Designing a minibinder against L-rhamnose mutarotase

A tryptophan sits on a helix of this target, with a loop rich in small residues close by, and much of the binder's greasy surface gathers around it. The target is L-rhamnose mutarotase from Gammaproteobacteria, an enzyme that interconverts the two ring forms of the sugar L-rhamnose. The sequence used here may be one domain of it.

Target sequence: MQQHVLMIDLVDDETMIGEYVAWHASGAVPASVISSIRDSGITAMNIYRVANRLAMVIEVTDDFSFKSKAVSDREDPDVVAWEALMARFQRPLPCAEPGEKWVIGELIFNLTATS

The binder is a 63-residue minibinder, and its starting sequence was as follows.

Starting binder: RPISREEYSRLFREFAAAAKSLPPKEFPREAREFLRELLARRGGGGEEEGSSSSSSSSFRRYA

A model of the two together, with the target as the first chain:
């Protein structure tokens, strides 16, 4: 089991932020998008917000691959539609590569690195 | 009448496509209205309880 943290910003507008949050209420995300996430090997996903900044914390199986998920996402019309809608709310970080939305955080400290 | 999960996904895809051309000033209102209507039509199982419930624990924002 592995953990990843990913980050992105939202457009810094109170209304846009509120609508993004509303689209993540229970039952608002299309069920097919939820199934796609689980089928990729993501076993937990939590999104946290401070102001317009988001942090997504995921737990994944050992065989999970961001590359494989990106490939399957591009082929899933429900995921493509979801990502397109979410993109209207999001503001890529300045460090993001072209076309990159969520940026993977680098682990720089682990208190229990010897355990 | 309640709509199936498959119809929810289809209507969502149609809205997402249409939303690409919405002007920025109209987009958040249209997205809210569409979401509200879609959730009202969804059948079954979603208990709508405090949307960002885990993130709401950091509520110190803006009050």
């Amino acid at each position: 089991m592995q953990q990843h943290v990913l980050m992105i910003d939202l457009v810094d507008d109170e209304t846009m932020i509120g609508e993004y949050v509303a689209w993540h209420a229970s039952g608002a995300v299309p069920a097919s998008v939820i199934s796609s996430i689980r089928d990729s090997g993501i076993t937990a996903m939590n999104i946290y917000r401070v102001a317009n900044r988001l942090a997504m914390v995921i737990e994944v199986t050992d065989d999970f691959s961001f590359k494989s998920k990106a490939v399957s996402d591009r082929e899933d019309p429900d995921v493509v539609a979801w990502e397109a809608l979410m993109a209207r709310f999001q503001r890529p970080l300045p460090c993001a590569e072209p076309g990159e939305k969520w940026v993977i955080g680098e682990l720089i400290f682990n208190l229990t690195a010897t355990s | 009448r309640p709509i199936s999960r498959e119809e929810y996904s289809r209507l969502f895809r149609e809205f997402a496509a249409a939303a690409k051309s919405l002007p920025p000033k109209e987009f958040p209102r249209e997205a809210r209205e569409f979401l509200r209507e879609l959730l009202a039509r969804r059948g079954g199982g979603g208990e709508e309880e405090g949307s960002s419930s885990s993130s709401s624990s950091s509520f110190r924002r803006y009050a």

The tryptophan is W23 of the target. In the starting model, three binder residues packed against it: F12 from helix 1, and F34 and L35 from helix 2. Helix 1 also ran alongside target residues P77, D78, A81 and L85, where the binder's R13 formed a salt bridge with D78. At the start of helix 2, F27 lay over a patch made of M16, L85, R88 and F89. Further along that helix, R32 paired with E19 and R42 reached the loop at G27.

Structures and outcomes alike are computed here, not measured, so every verdict below is a forecast about binding. Each variant was built on the current lead, meaning the best design up to that point.

1. Note on F27W: predicted binding goes down, and by a large margin. F27 sits near the start of the binder's helix 2, and in the current lead it packed against M16, L85, R88 and F89 of the target. With tryptophan there, the model no longer settled on a trustworthy placement, so no new contacts can be read. Tryptophan is also aromatic, but it is bulkier, and the likely reason is that this patch has no room for the extra size. The starting design remained the current lead.

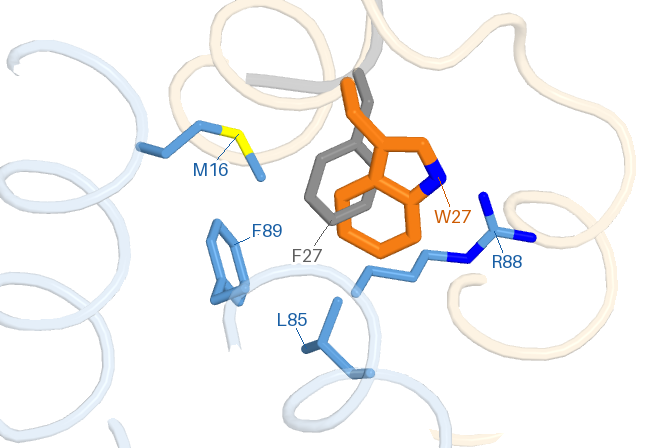
F27W up close, with the old side chain in gray, the new one in orange and target residues M16, L85, R88 and F89 in blue. Only one of the repeated predictions is pictured each time, with dashes for its possible hydrogen bonds; the text counts only contacts that most of the models share.

2. Variant L35V on the binder; predicted affinity decreased sharply relative to the current lead. L35, in the middle of helix 2, packed against A22, W23 and A28 of the target, which puts it right beside the central tryptophan. Valine is just as greasy but shorter, and the model lost its confident placement of the binder. A plausible reading is that valine falls short of filling the space that leucine occupied. The mutation was dropped.

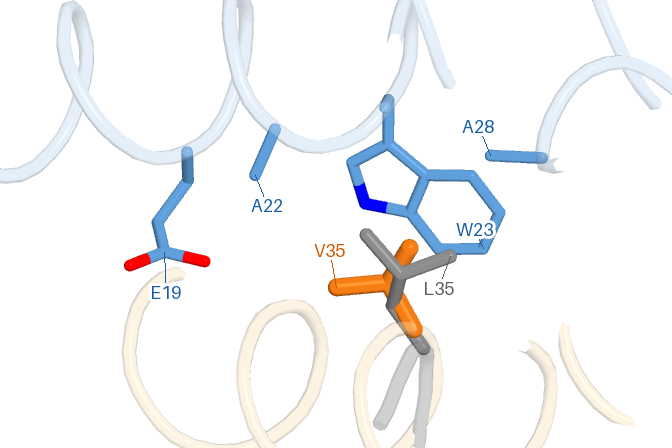
L35V up close, with target residues E19, A22, W23 and A28.

3. Relative to the current lead, F15Y is predicted to bind about the same. F15 is on helix 1, where its ring packed against the target's L85. Tyrosine adds a polar hydroxyl to that ring, and in the new model, which moved somewhat, it made only slight contact with L85. The prediction hardly changed, which suggests that this single greasy contact carries little weight by itself. With no gain to show, the variant did not replace the lead.

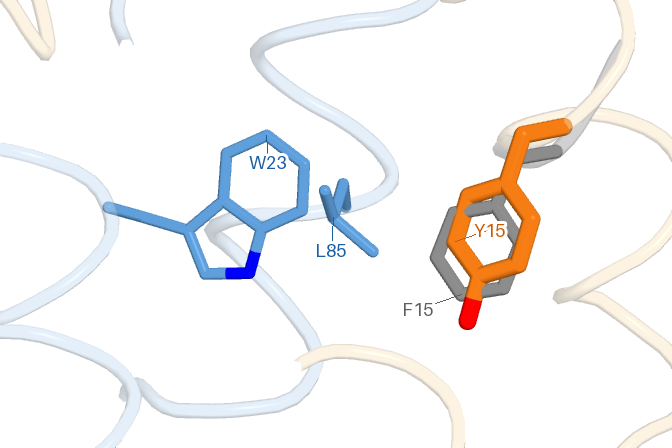
F15Y up close, with target residues W23 and L85.

4. Note on A31L: predicted binding goes down, again by a large margin. A31 is a small residue on helix 2 that only brushed the target's E19, W23 and F89. Leucine offers more greasy surface, which might sound useful next to a tryptophan and a phenylalanine. Instead, the model could not place the binder with any confidence. The probable cause is crowding, since a larger side chain needs space that alanine did not. The lead kept its alanine.

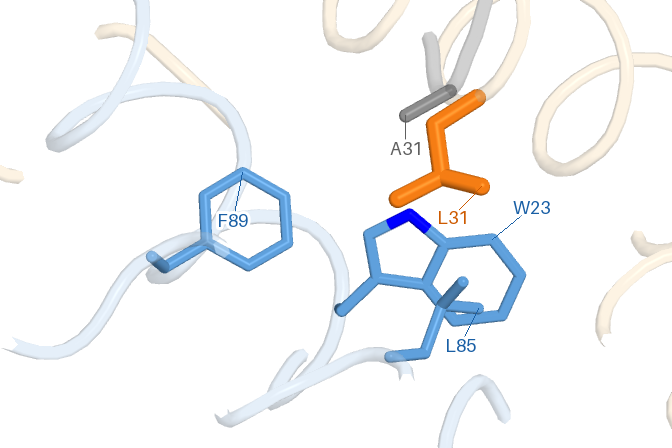
A31L up close, with target residues W23, L85 and F89.

5. Variant F27R on the binder; predicted affinity decreased greatly relative to the current lead. This returned to the position that packs over M16, L85, R88 and F89, now trading the aromatic ring for a long, positively charged side chain. The model again gave no dependable placement. Arginine brings charge to a largely greasy patch whose one charged member, R88, is also positive, so a poor match is the likely explanation. Phenylalanine stayed.

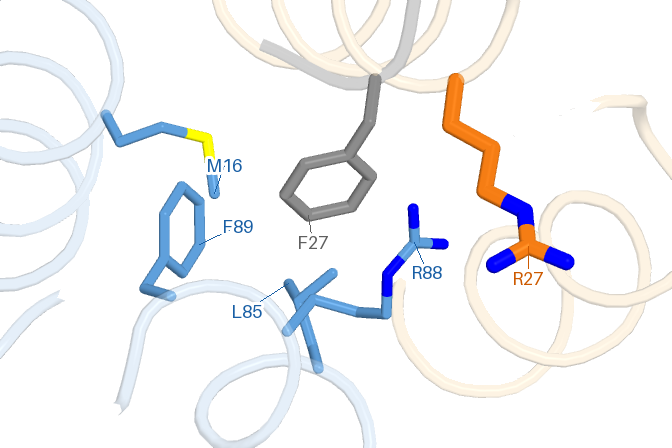
F27R up close, the variant laid onto the earlier design's position, with target residues M16, L85, R88 and F89.

6. Relative to the current lead, R13K is predicted to bind worse. R13 is on helix 1, where it packed against P77, D78 and A81 of the target and formed a salt bridge with D78. Lysine kept all of those contacts, salt bridge included. The binder shifted, however, and its neighbor S9 exchanged a hydrogen bond to S32 for one to D78. Since the positive charge was preserved, charge alone probably does not account for arginine's value here. The lead was unchanged.

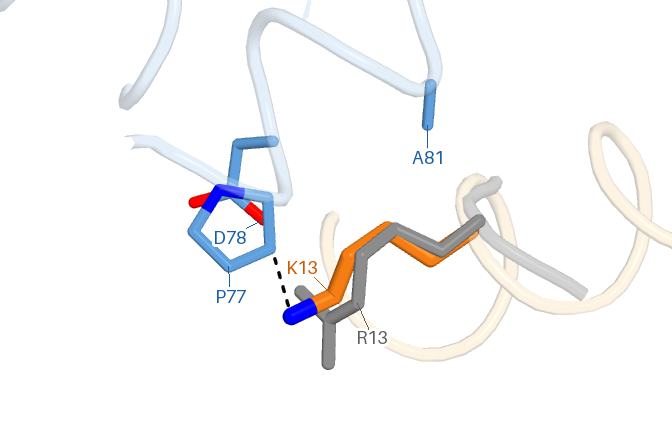
R13K up close, with target residues P77, D78 and A81.

7. Note on E48S: predicted binding stays put. E48 belongs to a loop of the binder beyond helix 2 and had no lasting contact with the target. Serine, smaller and uncharged, had none either. A residue that stays clear of the target has little direct means of altering the interface, which fits the flat result. The mutation was not carried forward.

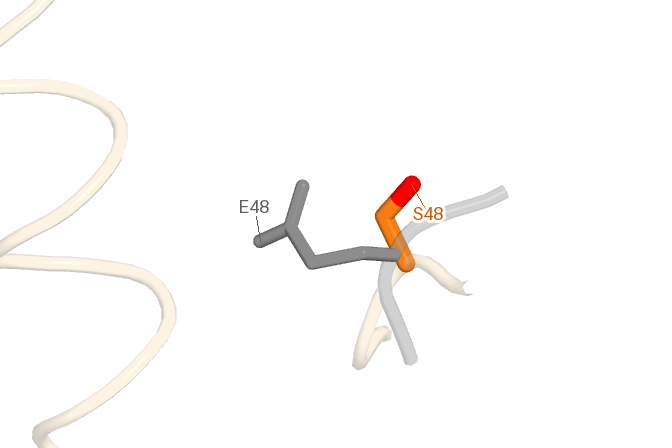
E48S up close, the old binder laid onto the new position, with no target residue near enough to be drawn.

8. Variant K20E on the binder; predicted affinity decreased strongly relative to the current lead. K20 lies toward the end of helix 1 and made only light contact with the target's A84 and R88. Glutamate reverses the charge, and with a positive R88 nearby, simple electrostatics would have favored the change. Yet the model lost its confident placement. The contacts do not explain why, and the case is a caution against judging a mutation by one neighboring charge. Lysine stayed.

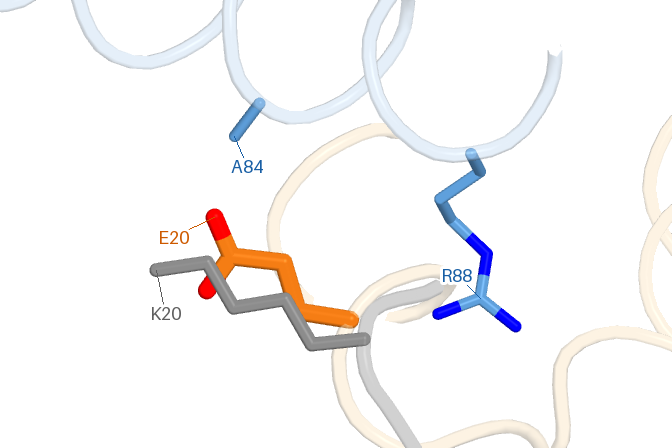
K20E up close, with target residues A84 and R88.

9. Relative to the current lead, E48I is predicted to bind about the same. This was the loop position away from the target once more, now given a greasy, branched side chain in place of glutamate's charge. Isoleucine found no steady partner on the target. As with serine, the distance from the interface is the likely reason that the change in chemistry went unnoticed. The lead carried on with E48.

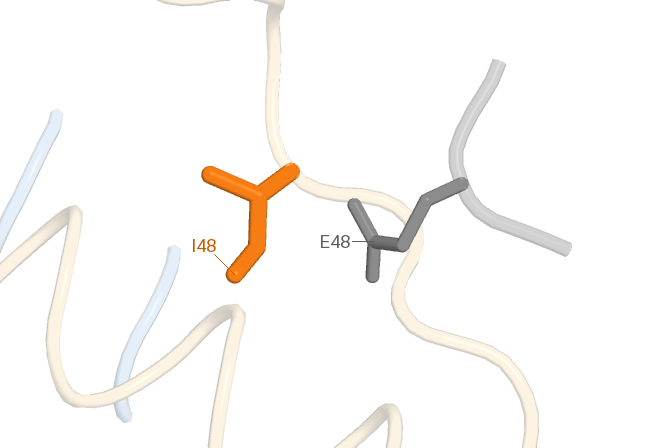
E48I up close, the old binder laid onto the new position, with no target residue near enough to be drawn.

10. Note on R13F: predicted binding goes down. Here the arginine facing P77, D78 and A81 of the target gave way to an aromatic ring. F13 packed against P30, D78 and A81, but the salt bridge with D78 was gone. The binder also moved: Y8 now packed against A28 instead of P30, S9 lost its hydrogen bond to S32, and F12 lost its contact with A81. An uncharged ring cannot pair with an aspartate, which probably contributed to the drop. R13 remained in the lead.

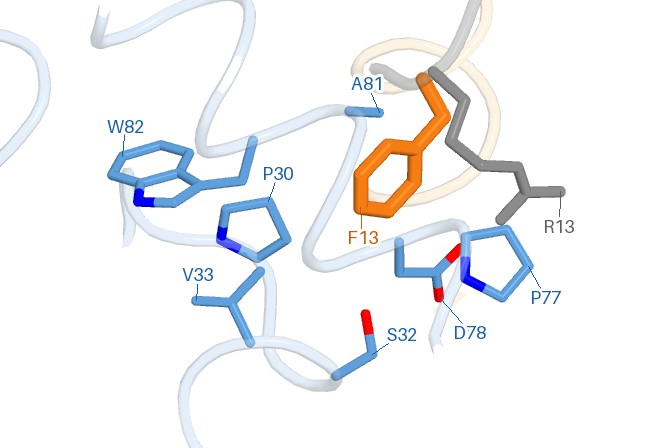
R13F up close, with target residues P30, S32, V33, P77, D78, A81 and W82.

11. Variant P28V on the binder; predicted affinity increased relative to the current lead. P28 follows F27 near the start of helix 2 and packed against the target's T15 and M16. Valine, also compact and greasy, touched the same two residues. The binder shifted, and F27 gave up its contact with M16 while the rest of its patch was retained. Nothing in this list of contacts accounts for the predicted improvement, though it does suggest that proline was not needed here. P28V became part of the new lead.

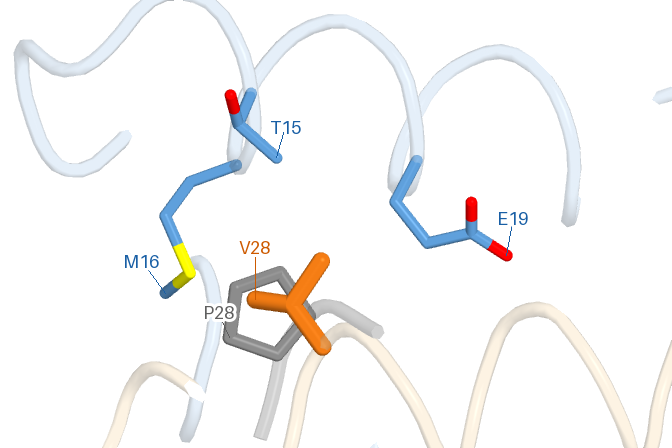
P28V up close, with target residues T15, M16 and E19.

12. Relative to the current lead, F12L is predicted to bind better. F12, on helix 1, packed against W23, P30, A81, W82 and L85, a broad greasy surface on the target. Leucine is smaller and not aromatic, yet it touched all five. As the binder shifted, A16 gained a contact with L85, while R32 lost its salt bridge with E19. The likely lesson is that this surface needs a greasy side chain but not an aromatic one. F12L joined P28V in the current lead.

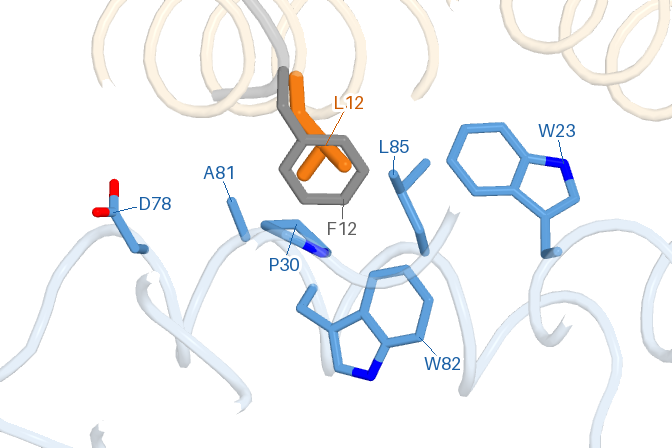
F12L up close, with target residues W23, P30, A81, W82, L85 and D78.

13. Note on L35M: predicted binding goes down. Leucine at this position packed against A22, W23 and A28 of the target. Methionine held on to A22 and W23 but lost A28, even as R32 recovered its salt bridge with E19. That recovered charge pair was evidently not enough to offset the change. Methionine is greasy like leucine but more flexible, so it may simply fit this spot less well. L35 stayed in the lead.

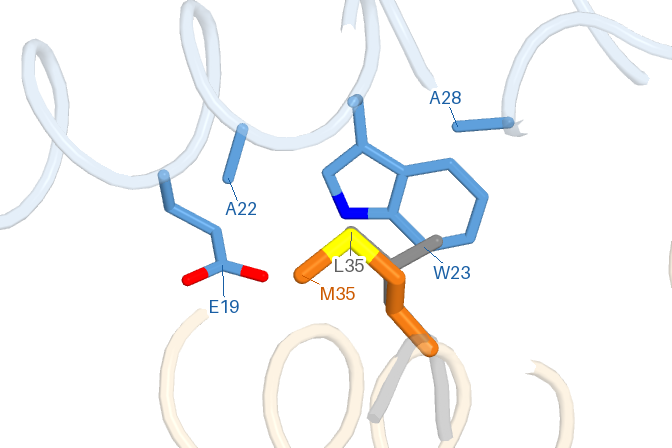
L35M up close, with target residues E19, A22, W23 and A28.

14. Variant R5D on the binder; predicted affinity increased relative to the current lead. R5 is near the start of helix 1 and packed against the target's A31. Aspartate is shorter and carries the opposite charge, but it still packed against A31. The binder shifted, and R13 no longer packed against D78. An alanine offers no charge for either side chain to pair with, so the contacts leave the predicted gain unexplained. R5D was carried forward, together with P28V and F12L.

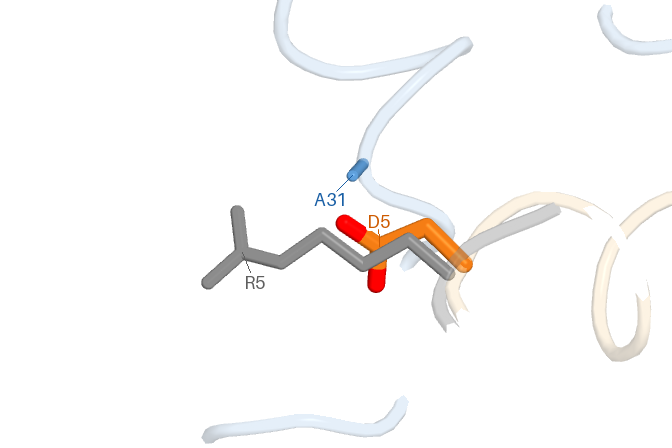
R5D up close, with target residue A31.

15. Relative to the current lead, A63R is predicted to bind about the same. A63 is the binder's final residue, in a loose stretch without steady contact with the target. Arginine, much larger and charged, made none either. The model did move, and F15 picked up a contact with W23, but the prediction was essentially flat. The new side chain's lack of any partner on the target is the simplest explanation. The lead kept its alanine.

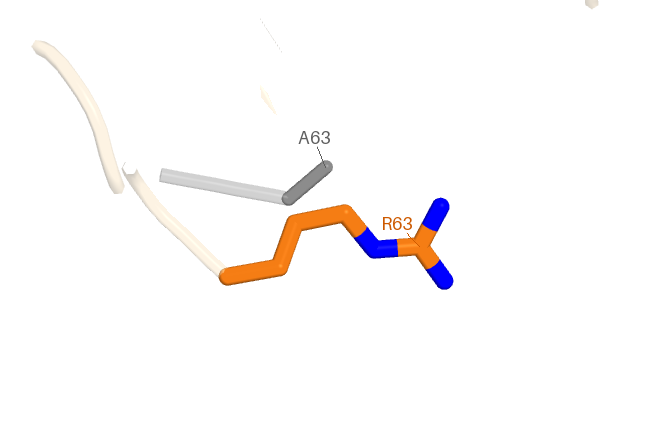
A63R up close, with no target residue near enough to be drawn.

16. Note on R42Q: predicted binding stays put. R42, toward the end of helix 2, used its side chain to form a hydrogen bond with the backbone of the target's G27. Glutamine is polar too, but it is shorter and uncharged, and it only grazed G27 without forming that bond. The flat result suggests that this hydrogen bond adds little. R42 was retained.

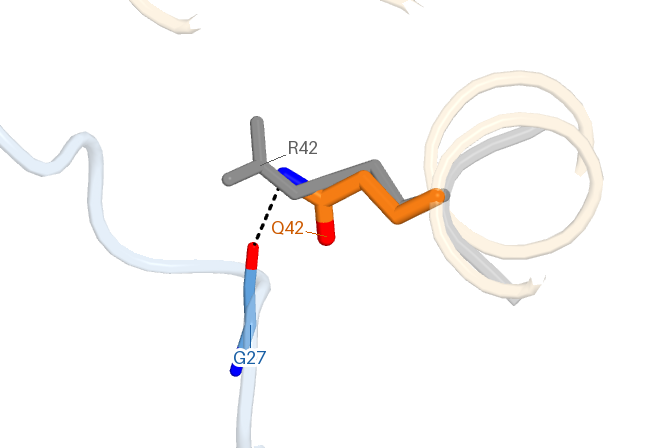
R42Q up close, with target residue G27.

17. Variant F59L on the binder; predicted affinity matched that of the current lead. F59 is on helix 3 and had no steady contact with the target, and leucine had none either. Both side chains are greasy, so the swap was mild as well as remote from the interface, which probably explains why so little changed. The mutation was not adopted.

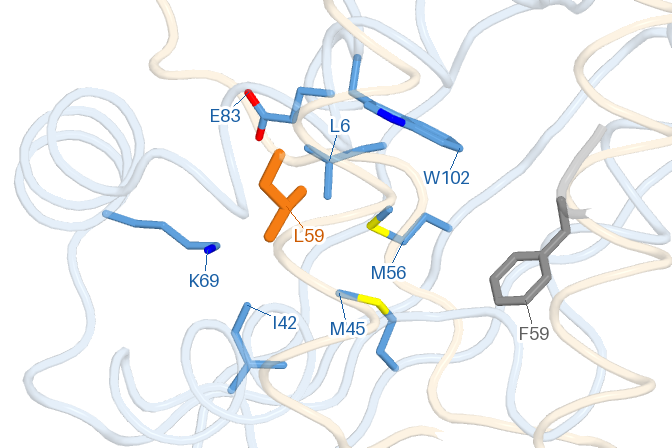
F59L up close, the old binder laid onto the new position, with target residues L6, I42, M45, M56, K69, E83 and W102.

The best design overall therefore carries three mutations, R5D/F12L/P28V, and is predicted to bind far better than the starting one.

Final binder: RPISDEEYSRLLREFAAAAKSLPPKEFVREAREFLRELLARRGGGGEEEGSSSSSSSSFRRYA

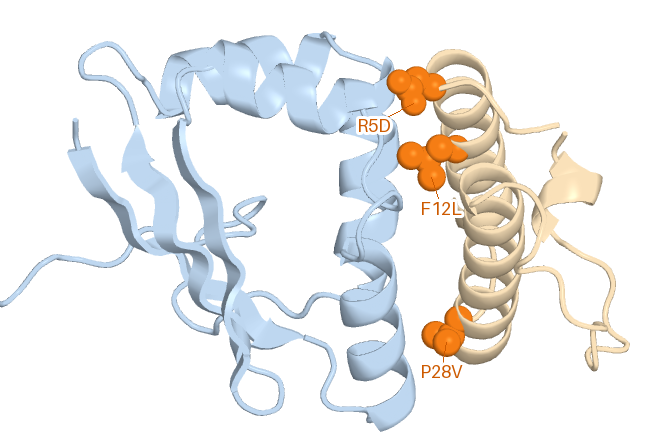
The whole final complex, with the target in pale blue, the binder in pale orange and the side chains that differ from the start as orange spheres.

What does this target want from a binder? The predictions favor a greasy core around W23, with side chains of well-chosen size. At position 35, leucine is preferred: valine was predicted to be much worse and methionine worse. At position 12, leucine improved on phenylalanine in the predictions while still covering W23, P30, W82 and L85 in the final model. Position 31 should stay small, since leucine there was strongly disfavored.

Position 27 favors phenylalanine against L85, R88 and F89; both a larger ring and a positive charge were heavily penalized. Position 13 favors arginine beside D78. Lysine kept the salt bridge and phenylalanine lost it, but both were predicted to be worse. Valine at 28 and aspartate at 5 each raised the predicted affinity when introduced alone, for reasons the contacts do not reveal. Lysine at 20 is best left in place, although its light contacts do not show why.

Other positions look more forgiving. Tyrosine was tolerated at 15 and glutamine at 42, while the changes tried at 48, 59 and 63, all without steady contact with the target, made little predicted difference. The things to avoid are bulk at 31, a misfit at 27 or 35, and the loss of arginine at 13. F34, which also packs against W23, was never varied, so its importance remains an open question.